# Reshaping an antibody interface against a Dabb family protein

A tyrosine on a helix, surrounded by antibody loops, is the landmark of this site on a Dabb family protein from a Clostridiales bacterium. The surface around it is mostly helical and rich in arginine.

Target: MVRHIVAWDFREEYSDDEQKMYGDKIKRELENLKNLIEGIVSIEVLTKAMFSSDADILLDCIFEDEEAYKVYQSHPEHQRVATYVVRPRTCNRKCFDYYMD

Starting antibody Fv: VH: EVQLVESGGGLIQPGGSLRLSCAASGLTLSDYAMSWVRQAPGKGLEWVSVIIANGGTYYADSVKGRFTISRDNSKNTLYLQMNSLRAEDTAVYYCARFKLDKDSWGQGTLVTVSS VL: DIQMTQSPSSLSASVGDRVTITCQASQDIIDNLNWYQQKPGKAPKLLIYDASILLTGVPSRFSGSGSGTDFTFTISSLQPEDIATYYCQQSYSVRLTFGQGTRLEIK

A model of the two together, with the target as the first chain:
Amino acid sequence: MVRHIVAWDFREEYSDDEQKMYGDKIKRELENLKNLIEGIVSIEVLTKAMFSSDADILLDCIFEDEEAYKVYQSHPEHQRVATYVVRPRTCNRKCFDYYMD
Amino acid sequence: EVQLVESGGGLIQPGGSLRLSCAASGLTLSDYAMSWVRQAPGKGLEWVSVIIANGGTYYADSVKGRFTISRDNSKNTLYLQMNSLRAEDTAVYYCARFKLDKDSWGQGTLVTVSS
Amino acid sequence: DIQMTQSPSSLSASVGDRVTITCQASQDIIDNLNWYQQKPGKAPKLLIYDASILLTGVPSRFSGSGSGTDFTFTISSLQPEDIATYYCQQSYSVRLTFGQGTRLEIK
Repeated sequence: MVRHIVAWDFREEYSDDEQKMYGDKIKRELENLKNLIEGIVSIEVLTKAMFSSDADILLDCIFEDEEAYKVYQSHPEHQRVATYVVRPRTCNRKCFDYYMD
Repeated sequence: EVQLVESGGGLIQPGGSLRLSCAASGLTLSDYAMSWVRQAPGKGLEWVSVIIANGGTYYADSVKGRFTISRDNSKNTLYLQMNSLRAEDTAVYYCARFKLDKDSWGQGTLVTVSS
Repeated sequence: DIQMTQSPSSLSASVGDRVTITCQASQDIIDNLNWYQQKPGKAPKLLIYDASILLTGVPSRFSGSGSGTDFTFTISSLQPEDIATYYCQQSYSVRLTFGQGTRLEIK
């Protein structure tokens, strides 16, 4: 299995109300990819960051194997969510990819 | 201050080629999904093509195989190479940036395909 | 491609009237729908994104609602400056298709 973790901040121009609304949309759209893309073992988006967090939003995703992750990266549904939902609302993306045993 | 300025339109015969340019200022093109949208005289808006941030490209079926979207990041300029032009390609062509809270469209450039 | 069907194709109303335009998607797009206004001779302007969220500076008489496949755009009290063609656009696909447009005129 492969674990894919991504952290983002909301773009600074957004108000607290906008950030809450955008976080809810990001969470809903990313988590729904489990229903649209084969090979996702689990997917969770965390948007309720504590004051001690360095980032605003966390994606925690587990794929069946490295091939499933590669399919996900190029999948049209993932490209849509990344391009029209996540990227317009976020900045400072950091990605952490690990093999799991 | 975001500005998008299209150029390269004109009169061309069927079968001809044109390259449209969209010069951007106030934004970095590679950060955004950038689209070409056209509007035939008296008609509605038709999406033509998009280039997304990672460089992936997508086309409307009506132009696939004839048009190529591209960008030059060093010039911060979006292009539409249009080959094998047909009368039905006659339209005003707009470039547009996808952004939620602020709309960015150019003024459009007219392409007329006529013998 | 996701087909976007607007209704009506044209509409005439009086100042102060409530105006309603509908847009139907050929598949579930959740709330991934935008509304544009285009005045004659000008580029389109985004009014509403994510089905219901007004851009800053858009008058509060404009509103949007709906989810799934059925969406509604409303002008609560029509003003003379609202003469335009209105378009819906989906963003549920990388292929950003538009509705065919609704031309709005004042009686």

Every structure and outcome here is computed, so each verdict comes from a prediction and not from an experiment. H: and L: mark the binder's heavy and light chains, target residues have no prefix, and numbering runs sequentially along each chain. Each round makes substitutions in the baseline, the best design so far.

## 1. H:Tyr58 to Glu, L:Asn32 to Leu

H:Tyr58 grazes Gln79, while L:Asn32 in CDR-L1 hydrogen-bonds to Lys25 and Glu29. Compared with the baseline, the variant shows a large loss of predicted affinity and is dropped. No reliable pose emerges. Leucine's side chain cannot make those hydrogen bonds, a plausible cause, although the new glutamate may contribute.

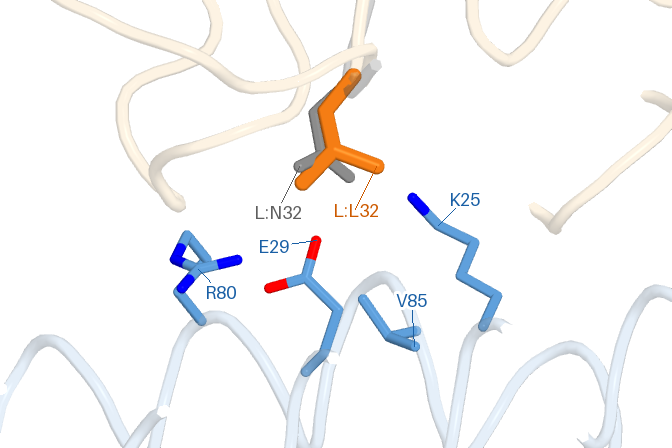
L:Asn32 to Leu, overlaid on the earlier pose, with the old side chain gray, the new one orange, and target residues Lys25, Glu29, Arg80 and Val85 blue. Only one of the repeated predictions is pictured each time, with dashes for its possible hydrogen bonds; the description keeps to bonds found in a majority of the models.

## 2. H:Asp101 to Glu, L:Tyr92 to Asn

H:Asp101 in CDR-H3 lies near the similarly charged Glu13. L:Tyr92 in CDR-L3 rests against Arg80 and makes a backbone hydrogen bond with it. Modelled engagement of the target wanes, so the baseline stays.

The longer glutamate reaches Tyr22 and forms a salt bridge with Arg89, while the asparagine keeps only the backbone bond. H:Tyr32 and H:Ala33 gain contacts, but L:Asp50 loses Arg89, L:Asn32 loses Glu29 and H:Leu100 loses Tyr22. The glutamate may be displacing existing partners.

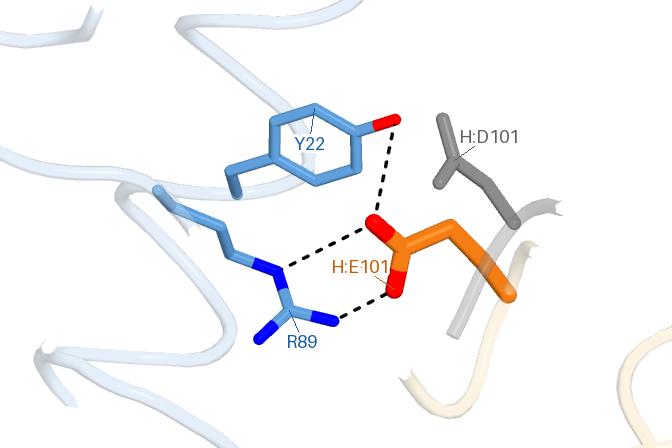
H:Asp101 to Glu beside Tyr22 and Arg89, with the old binder overlaid on the new pose.

## 3. H:Ala33 to Gly, L:Tyr92 to Phe, L:Leu96 to Ile

H:Ala33 brushes Thr83 and Tyr84, L:Tyr92 holds Arg80, and L:Leu96 lies against Tyr84. These substitutions are expected to make the binder far inferior to the baseline, and are discarded. The complex cannot be placed with confidence, leaving the cause open. Even conservative changes can matter: glycine loosens a backbone, and isoleucine branches closer to it than leucine does.

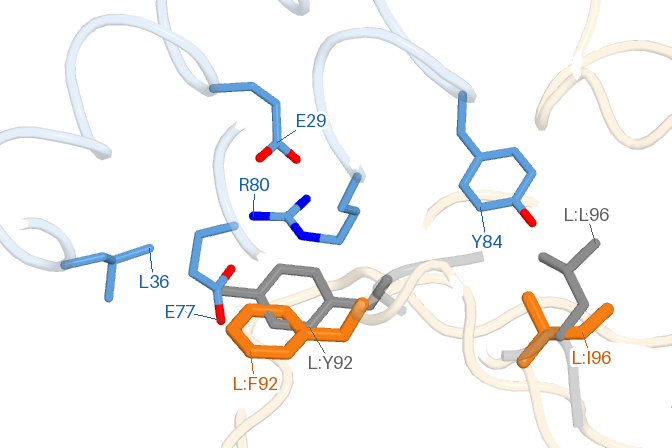
L:Tyr92 to Phe and L:Leu96 to Ile, with Glu29, Glu77, Arg80 and Tyr84.

## 4. H:Asp101 to Thr, L:Leu96 to Met

The aspartate sits near Glu13, and the leucine contacts Tyr84. Predicted affinity is sharply reduced, with no dependable pose, and the baseline stands. Any relief of charge repulsion seems outweighed, perhaps because threonine alters the loop or flexible methionine fits Tyr84 less well.

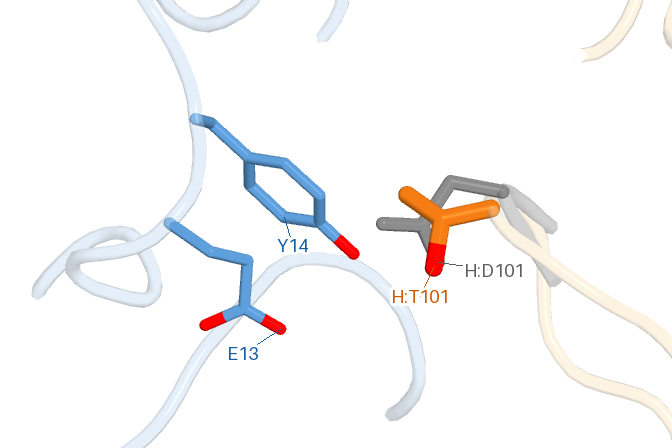
H:Asp101 to Thr, with Glu13 and Tyr14.

## 5. H:Asp31 to Asn, H:Ala53 to Ser, H:Phe98 to Glu

H:Asp31 makes a backbone hydrogen bond with Arg87, H:Ala53 touches the same arginine, and H:Phe98 leans on Tyr84 and Pro88. Against the baseline, this binder shows a large loss of computed affinity and is set aside. Its pose is uncertain. Burying a charge beside two rings could be costly, but the glutamate is not tested alone.

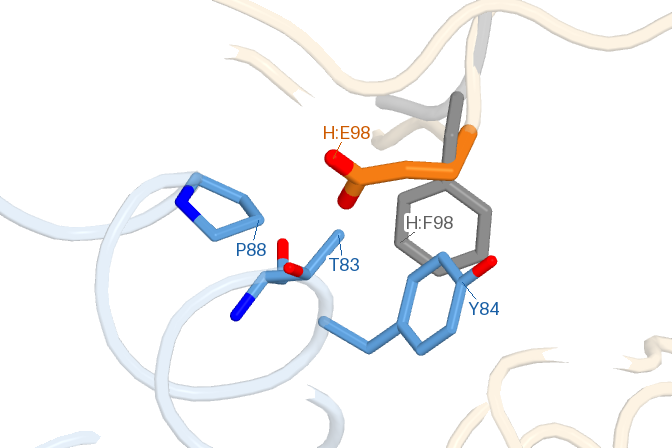
H:Phe98 to Glu, with Thr83, Tyr84 and Pro88.

## 6. H:Asp101 to Asn, L:Leu96 to Glu

Again the original residues neighbour Glu13 and Tyr84, respectively. Predicted engagement weakens, and neither substitution is kept.

H:Asn101 only skims Tyr14, Glu18 and Tyr22. L:Glu96 stays against Tyr84 and adds a hydrogen bond to it, while L:Val94 loses Gln79. The new bond may not repay the cost of stripping water from a carboxylate.

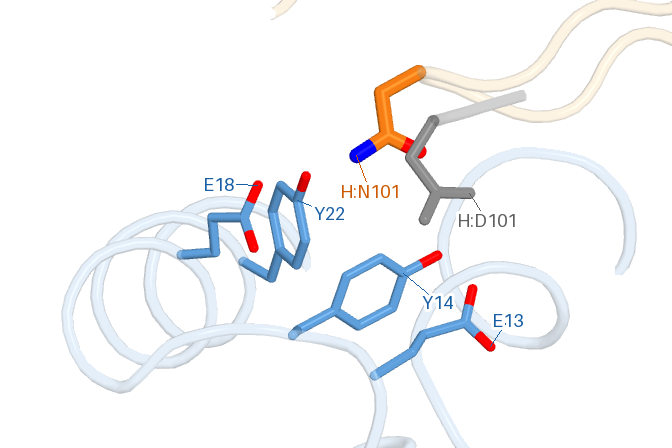
H:Asp101 to Asn, with Glu13, Tyr14, Glu18 and Tyr22.

## 7. H:Ile52 to Val, H:Leu100 to Ser, L:Ile53 to Val

H:Ile52 meets Thr83, H:Leu100 nestles among Tyr22, Pro88 and Arg89, and L:Ile53 covers Met21. As a binder, the variant is predicted to be far inferior to the baseline, which stays. No trustworthy pose results. Every substitution shrinks a hydrophobic side chain, so lost packing is a reasonable inference.

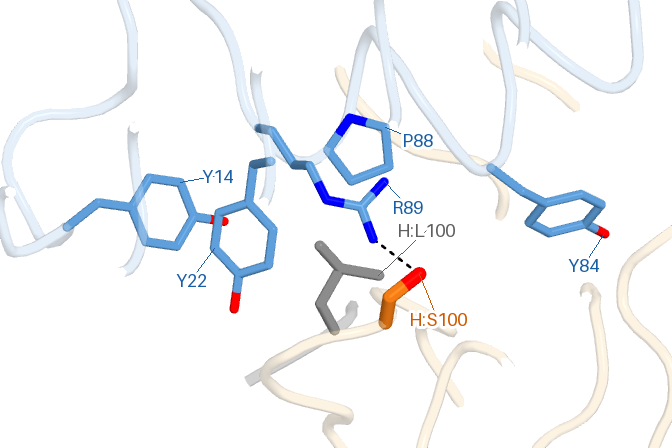
H:Leu100 to Ser, with Tyr22, Tyr84, Pro88 and Arg89.

## 8. H:Ile52 to Gln, L:Ser91 to Leu

H:Ile52 in CDR-H2 contacts Thr83, and the small L:Ser91 fits against Tyr84. Computed affinity falls steeply, and the pair is rejected. Without a credible pose the reasons are tentative: glutamine makes a nonpolar contact polar, and leucine may crowd Tyr84.

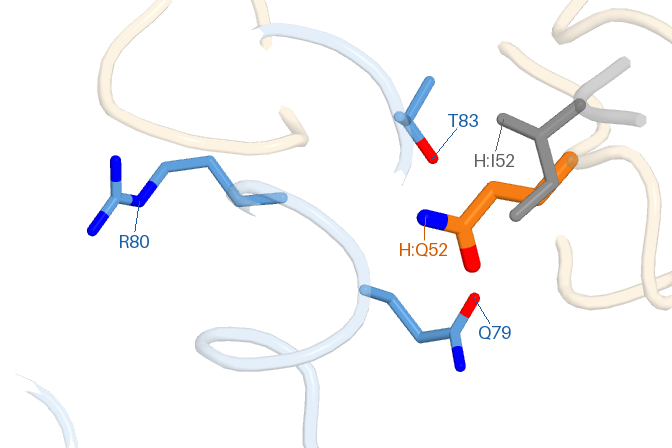
H:Ile52 to Gln, with Gln79, Arg80 and Thr83.

## 9. H:Phe98 to Leu, L:Tyr92 to Asn

The phenylalanine lies against Tyr84 and Pro88, and the tyrosine against Arg80. Relative to the baseline, the variant loses predicted affinity and is not retained.

H:Leu98 hardly reaches Tyr84, and L:Asn92 keeps just the backbone bond to Arg80. H:Leu100 trades Tyr22 for Tyr84. Removing both rings may loosen the packing enough to shift CDR-H3.

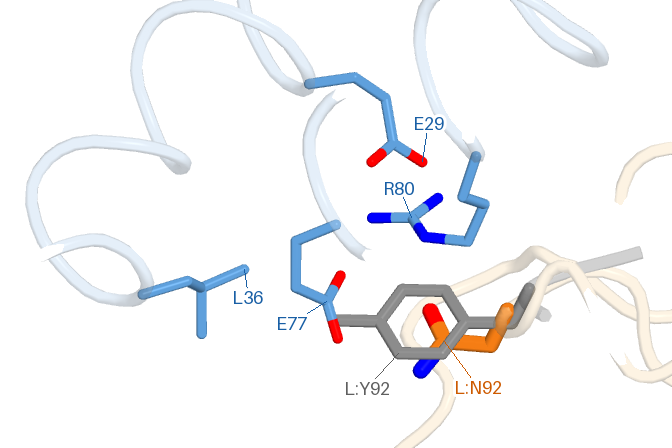
L:Tyr92 to Asn, with Glu29, Leu36, Glu77 and Arg80.

## 10. H:Ala53 to Val, L:Asn32 to Pro, L:Ser93 to His

H:Ala53 touches Arg87, L:Asn32 bonds to Lys25 and Glu29, and L:Ser93 grazes Arg80 and Tyr84. Modelled engagement wanes severely, leaving no reliable pose, and the baseline holds. As in round 1, losing the asparagine's hydrogen bonds is a suspect, though proline's rigidity or the added bulk elsewhere could also matter.

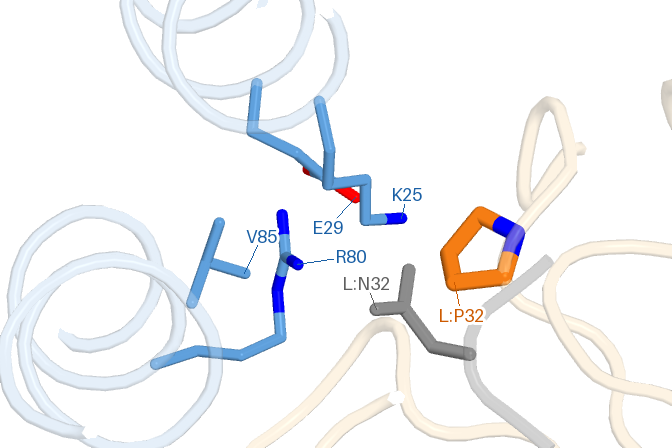
L:Asn32 to Pro, with Lys25, Glu29, Arg80 and Val85.

## 11. H:Leu29 to Val, L:Tyr92 to Asn

H:Leu29 in CDR-H1 has no lasting target contact, while L:Tyr92 lies along Arg80. The pair is expected to make the binder superior to the baseline, and both substitutions carry forward.

H:Val29 also stays off the target, and L:Asn92 preserves the backbone bond to Arg80. H:Tyr32 now hydrogen-bonds to Arg11 and rests on Arg87, and H:Ile52 reaches Gln79. The valine may help indirectly by resettling its loop. The same asparagine accompanies losses in rounds 2 and 9, so its partners appear to matter.

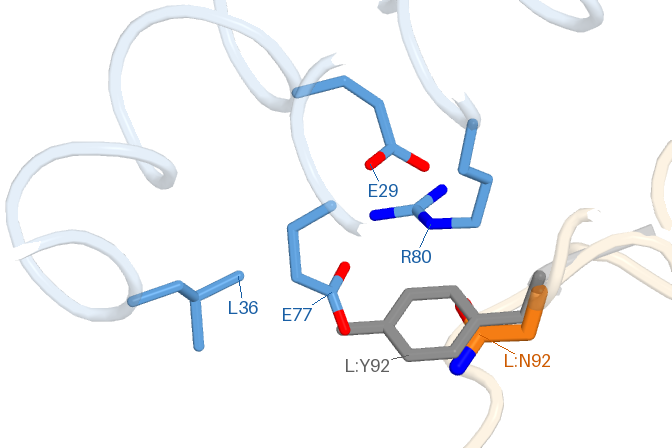
L:Tyr92 to Asn, shown with Glu29, Leu36, Glu77 and Arg80.

## 12. L:Asn92 to His, L:Val94 to Ala

L:Asn92 has its backbone bond to Arg80. L:Val94 contacts Gln79, Arg80 and Tyr84, with a backbone hydrogen bond to the last. Predicted affinity is greatly reduced, so the round 11 design remains the baseline. The pose is unresolved, but alanine may leave a gap against the helix, and histidine may fit poorly beside Arg80.

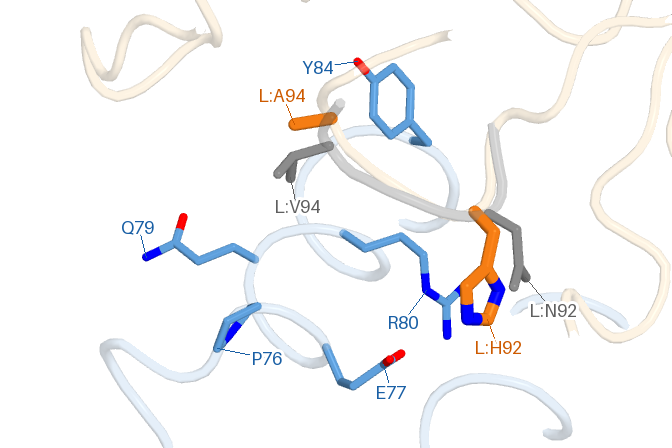
L:Val94 to Ala and L:Asn92 to His, with Gln79, Arg80 and Tyr84.

## 13. L:Ile30 to Ser, L:Tyr49 to Arg

L:Ile30 brushes Glu29, and the framework residue L:Tyr49 both presses against Tyr22 and hydrogen-bonds to it. Compared with the baseline, this binder shows a loss of modelled affinity and is dropped.

The serine grazes Arg28, and the arginine preserves both interactions with Tyr22. However, H:Lys99 loses its salt bridge to Glu13, H:Leu100 leaves Tyr22 and Arg89, and H:Asp101 approaches Glu13, although H:Phe98 regains Tyr84. The new charge may unsettle CDR-H3.

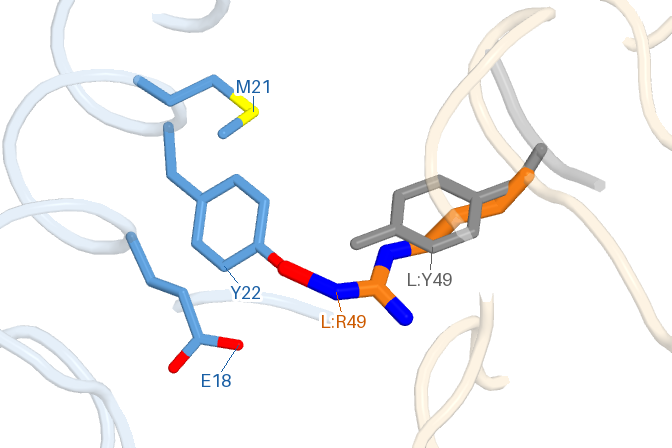
L:Tyr49 to Arg, with Glu18, Met21 and Tyr22.

## 14. H:Phe98 to Gln, L:Val94 to Ile

In this baseline H:Phe98 has no persistent target contact, while L:Val94 meets Gln79, Arg80 and Tyr84. Predicted engagement intensifies, and the variant becomes the baseline.

H:Gln98 lightly touches Tyr84. L:Ile94 sits against Thr83 and Tyr84 and keeps the backbone bond. The larger side chain may fill this space better, consistent with the loss accompanying alanine, though neither substitution is isolated. Unlike in rounds 5 and 9, the phenylalanine is already disengaged, which may make it cheaper to replace.

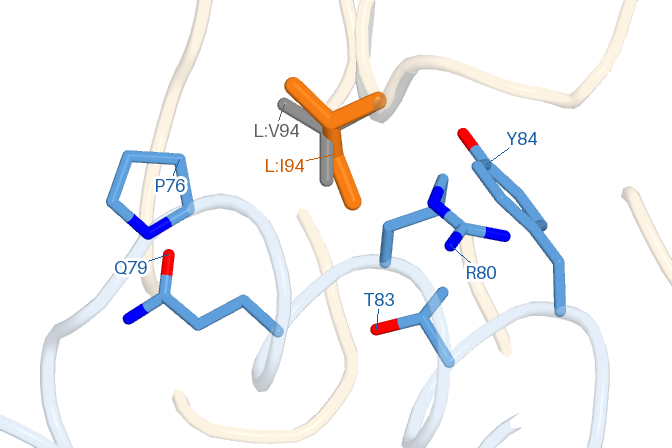
L:Val94 to Ile, with Gln79, Arg80, Thr83 and Tyr84.

## 15. H:Ser30 to Tyr, H:Tyr32 to Glu, H:Gly56 to Ser

H:Ser30 skims Arg87, H:Tyr32 bonds to Arg11 and rests on Arg87, and H:Gly56 has no stable contact. The substitutions are predicted to make the binder superior to the baseline, and all are kept.

Neither H:Tyr30 nor H:Glu32 contacts the target consistently, but H:Ser56 hydrogen-bonds to Gln79. H:Tyr58 settles on Pro76, and H:Asp101 forms a salt bridge with Arg11 while nearing Glu13. H:Lys99 moves clear of the like-charged Arg11. These changes apparently outweigh H:Ala53 losing Arg87 and H:Leu100 losing Tyr22, though no single substitution can take the credit.

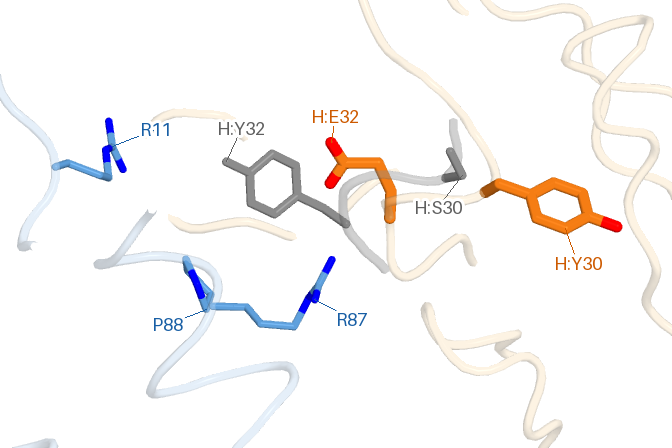
H:Tyr32 to Glu and H:Ser30 to Tyr, with Arg11, Arg87 and Pro88.

## What this target wants from a binder

The round 15 design is the best overall, with predicted binding far better than the start. It combines H:Val29, H:Tyr30, H:Glu32, H:Ser56, H:Gln98, L:Asn92 and L:Ile94.

Final design: VH: EVQLVESGGGLIQPGGSLRLSCAASGLTVYDEAMSWVRQAPGKGLEWVSVIIANGSTYYADSVKGRFTISRDNSKNTLYLQMNSLRAEDTAVYYCARQKLDKDSWGQGTLVTVSS VL: DIQMTQSPSSLSASVGDRVTITCQASQDIIDNLNWYQQKPGKAPKLLIYDASILLTGVPSRFSGSGSGTDFTFTISSLQPEDIATYYCQQSNSIRLTFGQGTRLEIK

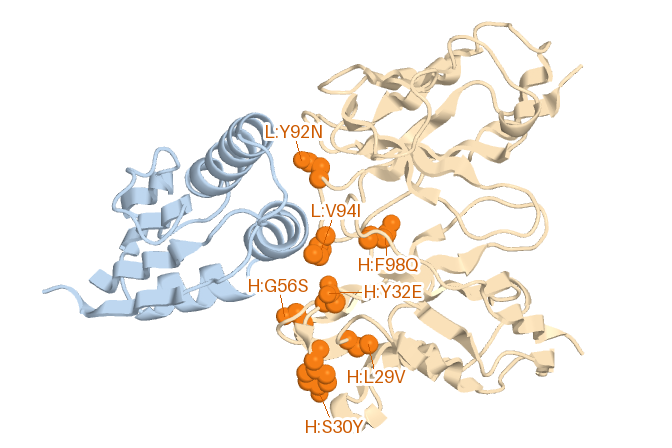
The final complex, with the target pale blue, the binder pale orange, and side chains that differ from the start as orange spheres.

The predictions favor aliphatic packing at the centre: L:Ile94 and L:Leu96 against Tyr84, H:Ile52 against Gln79 and Thr83, and H:Leu100 against Pro88 and Arg89.

Around that centre, the favored designs supply polar and acidic partners. L:Asn32 bonds to Lys25 and Glu29, L:Asp31 pairs with Lys25 and Arg28, and L:Asp50 with Lys25 and Arg89. L:Tyr49 bonds to Tyr22, next to where L:Ile53 covers Met21. In the final design, H:Ser56 and H:Tyr58 bond to Gln79, and H:Asp101 pairs with Arg11. Backbone hydrogen bonds link L:Asn92 to Arg80 and H:Asp31 to Arg87.

The predictions disfavor variants that shrink the aliphatic contacts, replace L:Asn32 or L:Leu96, enlarge L:Ser91, put an acid beside Tyr84, or turn L:Tyr49 into arginine. Because the substitutions always come in groups, each of these preferences is an inference, and a new bond is best judged together with the contacts it displaces.